The target is small ribosomal subunit protein eS6 from Methanosarcina barkeri.

Target sequence: MANFKVVVSDPKEGRAYQIDVKDAEANALIGKSIGDVVDGAVFGLSGYKVKITGGCDGSGFVMKPDLLGPRRQRILMAVGVGYTPKHPGQRRRKMVRGKEVAPDIVQINAKVVEYGSKSIKALLGLEAPAEAPAEAPAE

Starting binder: DDYYREEAREYRRIFYKHYNKLSRKEQRMISRLLMQLFEELAKPDYDFDAVMNAIMILQSFLGDYENQ

Here is the predicted structure of the unmutated complex.
Amino acid sequence: MANFKVVVSDPKEGRAYQIDVKDAEANALIGKSIGDVVDGAVFGLSGYKVKITGGCDGSGFVMKPDLLGPRRQRILMAVGVGYTPKHPGQRRRKMVRGKEVAPDIVQINAKVVEYGSKSIKALLGLEAPAEAPAEAPAE
Amino acid sequence: DDYYREEAREYRRIFYKHYNKLSRKEQRMISRLLMQLFEELAKPDYDFDAVMNAIMILQSFLGDYENQ
Repeated sequence: MANFKVVVSDPKEGRAYQIDVKDAEANALIGKSIGDVVDGAVFGLSGYKVKITGGCDGSGFVMKPDLLGPRRQRILMAVGVGYTPKHPGQRRRKMVRGKEVAPDIVQINAKVVEYGSKSIKALLGLEAPAEAPAEAPAE
Repeated sequence: DDYYREEAREYRRIFYKHYNKLSRKEQRMISRLLMQLFEELAKPDYDFDAVMNAIMILQSFLGDYENQ
């Protein structure tokens, strides 16, 4: 069952939005990879284009852009960047996820790279009209 | 250290390496998020969902820079 929580960041606003993508729209993301630009319509953001920047699977393993394919891989981690084993007897290793979106991904992270004519808030139905003039009153 | 503390440190490094490429709003948001993330990670029984959510938001802004 493909069902993703998508975090879309807006660099101009400095804000992230969480969007649930289900079923048919979610299937369109399967096979995409980190670095791919996809049509924002998949996320309800018609007119936008977004770039996939990451994600994680149901076990909490994070996608990495330099690993090919959709599978988990163990990468031996160098001791030194603050890594200390929490469990005696374990080899130092880190399970990470390849860059390709697969059905067992649960969250996809993306970044706006082309803006449409309507705001993200308007397209997602997040704003009532109550706040439309508030940004100007300091004048 | 655990898996998510290492991820948090990676995004902190990426944030400072590429700080000047980020908008002022991104700089403020990510600074606050990183502070909150490390405060939560300092707890022996931290909230996993809160930590994962913070890391995912960090990746949404910073993932483009991971290979740079």

Every structure and outcome here comes from computational prediction, and none from measurement.

Binder S60, in helix 3, rests against target N109, and its backbone hydrogen-bonds to target S9 and T53. Will the target be bound less tightly after S60→F?

Yes, far less tightly, by prediction. The candidate has no reliable placement on the target, perhaps because a phenyl ring cannot fit where the backbone approaches so closely. The starting design remains the running best.

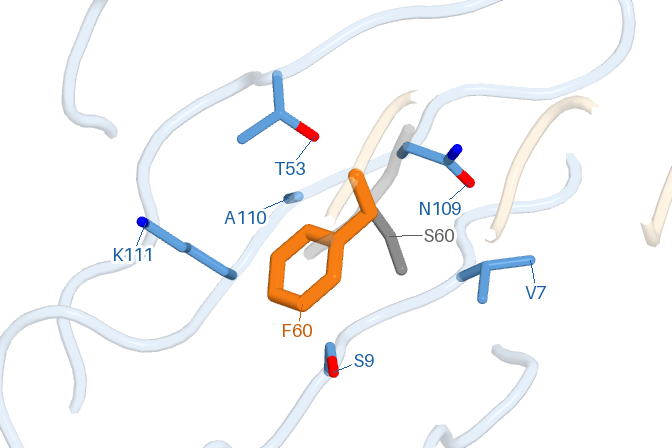
S60→F, with the old side chain in gray, the new one in orange, and target residues including S9, T53 and N109 in blue. The close-ups each come from a single predicted structure, whose polar contacts are dashed; the description keeps to bonds found in a majority of the models.

S60→L puts leucine at the same site beside target S9, T53 and N109. Relative to the running best, is this a tighter or a looser binder?

Much looser, the prediction says, and the edit is dropped. Again no dependable complex emerges. Leucine is more flexible than phenylalanine, but probably still too bulky.

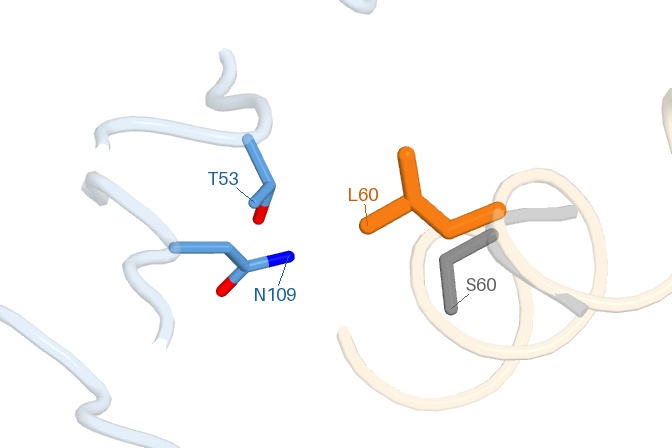
S60→L near target T53 and N109, with the old binder overlaid on the new pose.

Binder D64, in helix 3, forms salt bridges with target K51 and K111. Is binding increased, decreased or unchanged by D64→W?

Predicted binding is essentially unchanged, so aspartate stays. Tryptophan gives up both salt bridges and lies against target G35 and K51. The added packing may roughly repay the lost charge pairing.

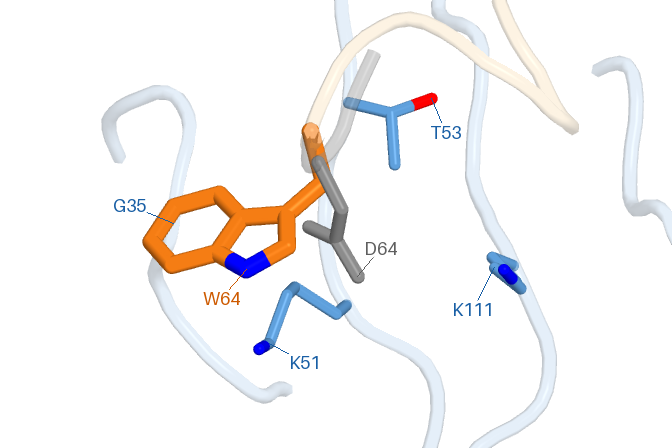
D64→W among target G35, K51, T53 and K111.

Suppose A42→G is introduced in binder helix 2, where alanine has no lasting contact with the target. What happens to binding?

Little change is predicted, and the edit is not kept. Glycine makes no lasting contact either. It often destabilizes helices, but this position seems to tolerate it.

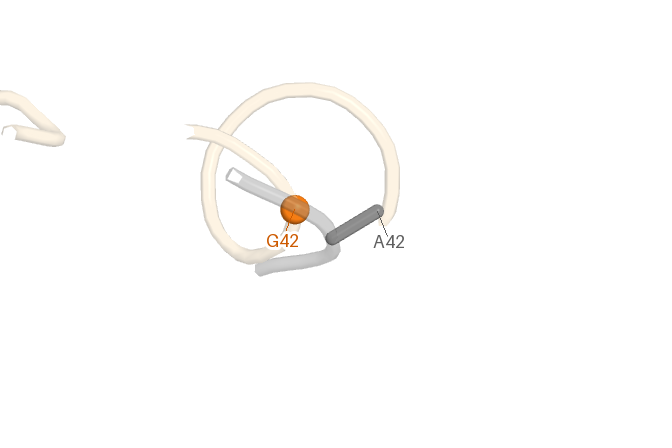
A42→G, with no target residue near enough to show.

The ring of binder F61, in helix 3, lies across target S9, G14 and R15. Does F61→L loosen the hold on the target?

Yes, the modelled hold is far weaker, and phenylalanine stays. The candidate cannot be placed with confidence. Leucine is also hydrophobic, so the ring's flat shape and size may be what suits this surface.

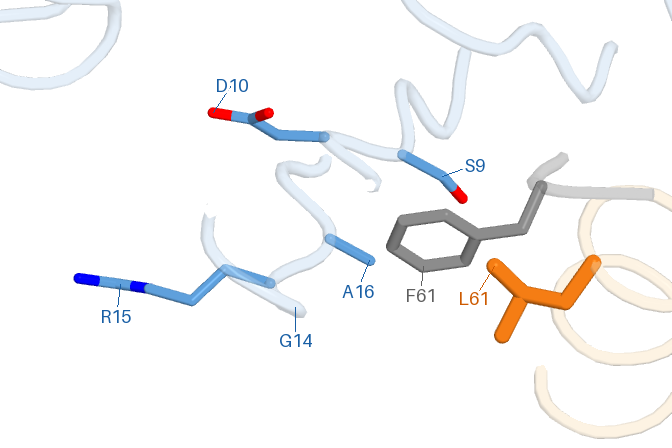
F61→L beside target S9, G14 and R15.

R5→E/Y16→R/S31→R changes three binder residues, none in regular contact with the target. Is this candidate tighter or looser than the running best?

Looser, as computed, so all three edits are discarded. There is no trustworthy pose, and the contacts do not explain the loss. Each edit alters charge, but none can be blamed individually.

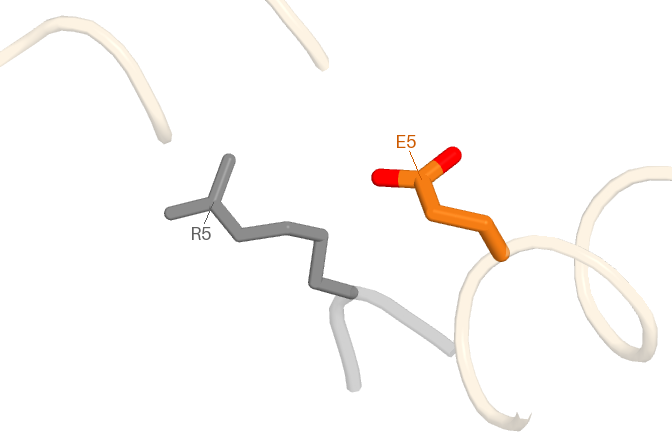
R5→E, with the old binder overlaid on the new pose and no target residue close enough to draw.

At the end of helix 3, binder E66 forms a salt bridge with target K64 and touches target P65. How should the effect of E66→L on binding be classified?

As a predicted increase, making this the running best. Leucine loses the salt bridge but stays against target P65. Binder N67 leaves that proline, and binder D64 gains contact with target T53. A nonpolar partner for the proline ring may be worth more than a charge pair that competes with water.

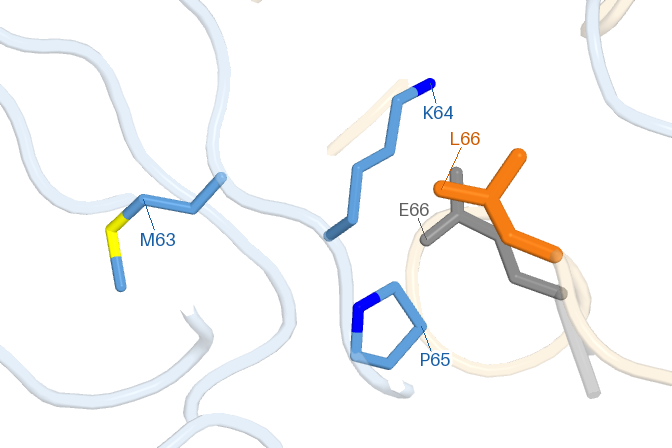
E66→L next to target M63, K64 and P65.

Binder M56, in helix 3, sits against target C56, Q107 and N109, while binder R5 and E39 have no stable contacts. What follows if R5→E/E39→D/M56→N is introduced?

Binding is expected to weaken greatly, and the running best stands. No convincing complex is found, so the loss cannot be traced to any one edit or separated from their combined effect.

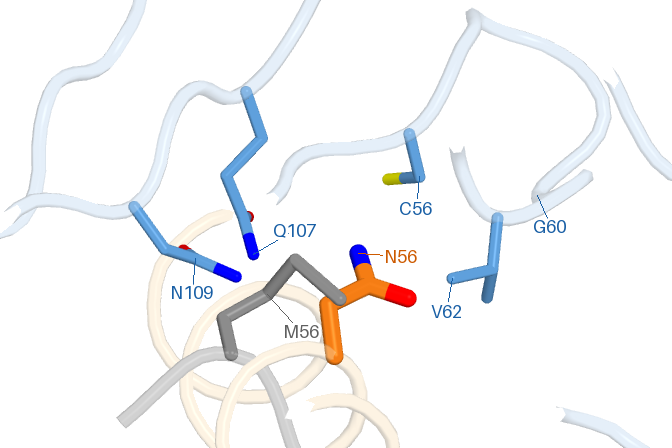
M56→N near target C56, Q107 and N109.

In the running best, binder S60 touches target V7 and N109 and keeps its backbone bonds to target S9 and T53. Will the target be held less tightly after S60→T?

Yes, far less tightly in the prediction, with no reliable pose, and serine stays. Threonine keeps the hydroxyl and adds only a methyl group. Together with the phenylalanine and leucine results, this suggests a site with almost no spare room.

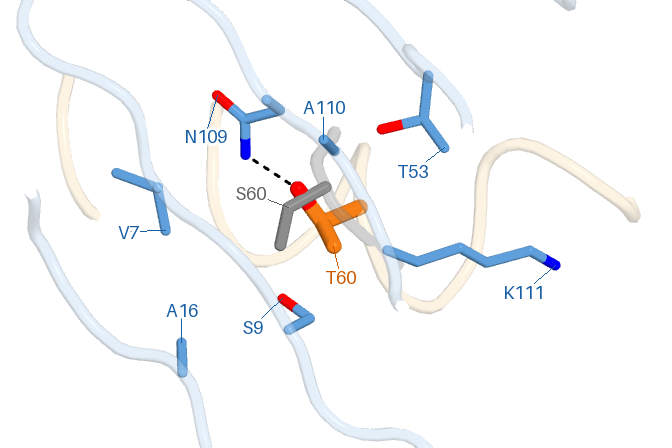
S60→T among target V7, S9, T53 and N109.

D47→S/A50→K/M56→N replaces binder D47 in a loop and A50 in helix 3, neither in steady contact, along with the methionine touching target C56, Q107 and N109. Is the result tighter or looser?

It is predicted to be tighter, and all three edits enter the running best. Binder N56 loses contact with target C56, which binder M52 takes up, but stays against target Q107 and N109 and hydrogen-bonds to the latter. An amide plausibly suits these two amide neighbours. The same edit appears in an earlier, much poorer candidate, so its companions seem to matter.

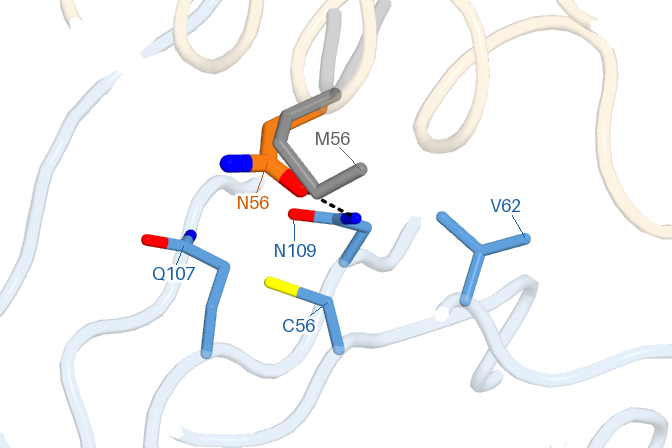
M56→N with target C56, V62, Q107 and N109.

N56→M alone restores methionine in place of the asparagine that touches target Q107 and bonds to target N109. Does binding rise, fall or stay level?

Computed binding falls, so asparagine is retained. Methionine regains target C56 but lacks the hydrogen bond to target N109. This reversal isolates position 56 and suggests that, in this background, the polar match is worth more than the extra packing.

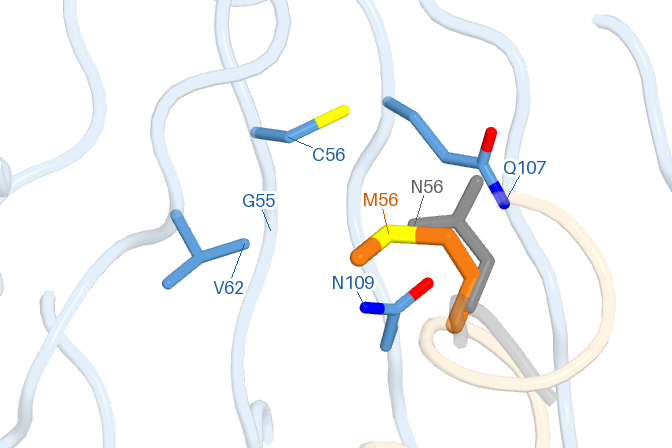
N56→M beside target C56, Q107 and N109.

In helix 3, binder Q59 lies against target G54 and hydrogen-bonds with target T53, G55 and N109. Binder L66 touches target P65, and binder N53 has no regular partner. What would N53→V/Q59→D/L66→H do?

It weakens predicted binding sharply and is rejected. The pose is uncertain. Aspartate may be too short to reproduce glutamine's hydrogen bonds, though either of the other edits could contribute.

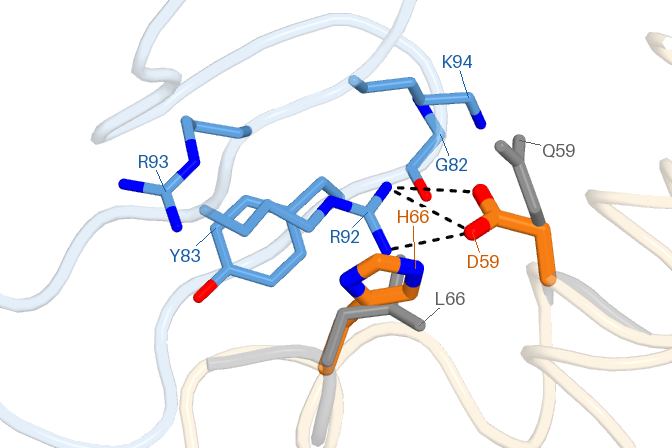
Q59→D/L66→H with target G82, Y83, R92, R93 and K94, the old binder overlaid on the new pose.

Binder Q27, in helix 2, makes no sustained contact. Is the target bound less tightly after Q27→R?

No, slightly more tightly by prediction, and the edit is carried forward. Arginine finds no steady partner either. Binder N67 gains a hydrogen bond to target D66, but the contacts offer no direct link between the edit and this small gain.

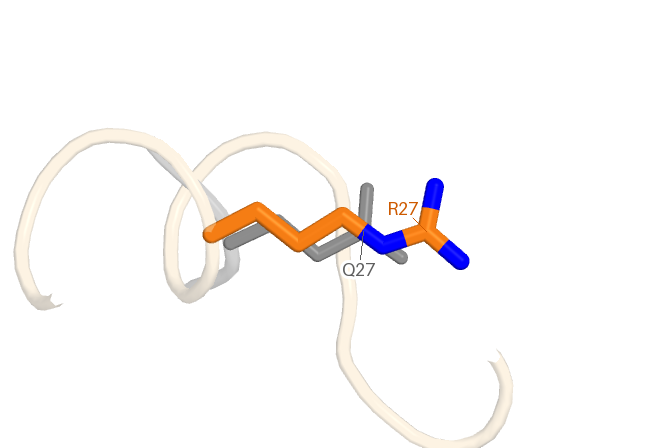
Q27→R, with no target residue within drawing distance.

Binder F61 covers target S9, G14 and R15, and its backbone now bonds to target K111. Compared with the running best, is the F61→H candidate tighter or looser?

Looser in the model, so phenylalanine remains. Histidine still meets target S9 and G14 but loses R15 and K111. Unlike leucine, it preserves a defined pose, which hints that flatness helps and that the larger, less polar ring fits best.

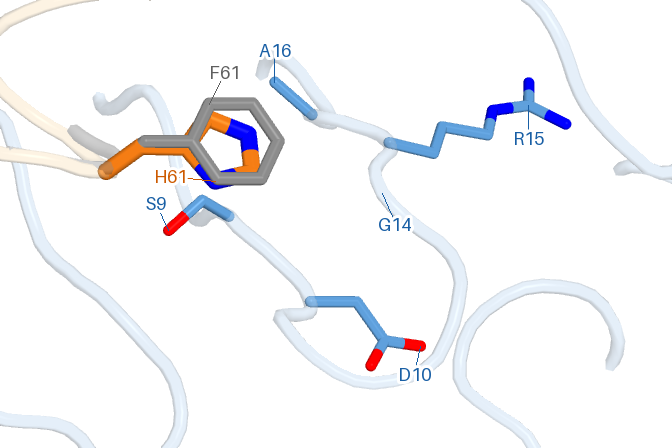
F61→H near target S9, G14 and R15, with the old binder overlaid on the new pose.

Binder R5, in helix 1, has no consistent target contact. Is binding increased, decreased or unchanged by R5→E alone?

Increased, according to the prediction, and this becomes the running best. Glutamate only grazes target K86, while binder E10 gains contacts with target Y83 and T84, and binder Y3 settles against target V62. Reversing the charge may ease the helix toward this lysine- and arginine-rich region. The earlier losses involving R5→E therefore probably reflect its accompanying edits or the different background.

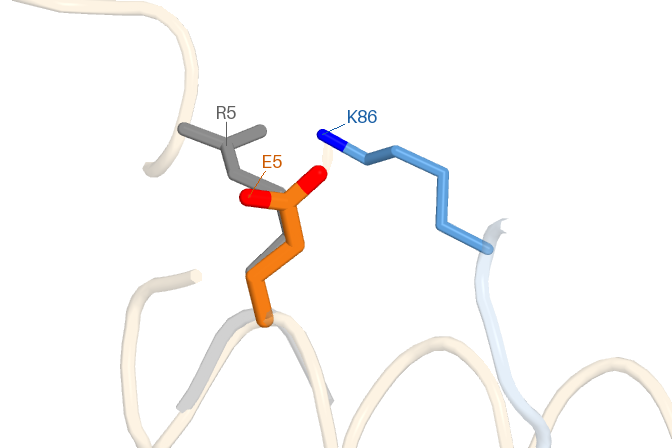
R5→E near target K86.

Binder R9 bonds to the backbone of target T84 and P85 and touches target K86. Binder N56 and Q59 both bond to target N109, with Q59 also engaging target T53 through G55. Suppose R9→F/N56→L/Q59→H is introduced: what becomes of binding?

It is predicted to weaken greatly, and the edits are set aside. No credible pose remains. Replacing three hydrogen-bonding side chains probably disrupts the polar contacts of both helices, although each edit's share is unknown.

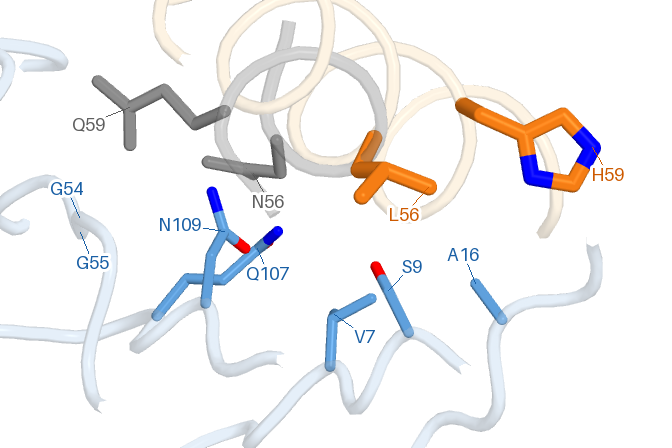
N56→L/Q59→H near target G54, G55, Q107 and N109.

The best design overall carries R5→E/Q27→R/D47→S/A50→K/M56→N/E66→L. It has a confidently modelled interface and is predicted to bind far better than the start.

Final binder: DDYYEEEAREYRRIFYKHYNKLSRKERRMISRLLMQLFEELAKPDYSFDKVMNAINILQSFLGDYLNQ

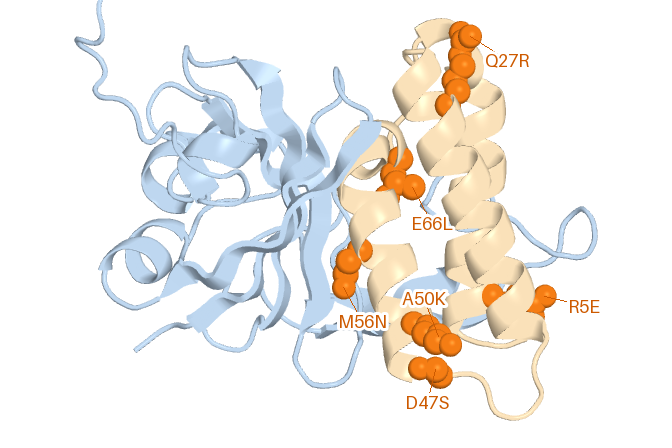
The final complex, with the target in pale blue, the binder in pale orange and side chains that differ from the start as orange spheres.

What, then, does this target want from a binder?

The predictions favor a closely fitted helix 3. Binder position 60 does best with a small serine, and 61 with a phenyl ring over target S9, G14 and R15. Amides at binder 56 and 59 hydrogen-bond to target N109, though Q59 is never tested alone. Leucine at binder 66 suits target P65, while 64 accepts either aspartate or tryptophan.

In helix 1, the predictions favor glutamate over arginine at position 5. The modelled interface also uses binder Y3 against target F61, V62 and K94, and binder E6 and E7 in salt bridges with the target's K64, R92 and K94, though no edit tests these. The predictions argue against enlarging binder S60, replacing binder F61 with a smaller or more polar side chain, and changing several hydrogen-bonding residues at once.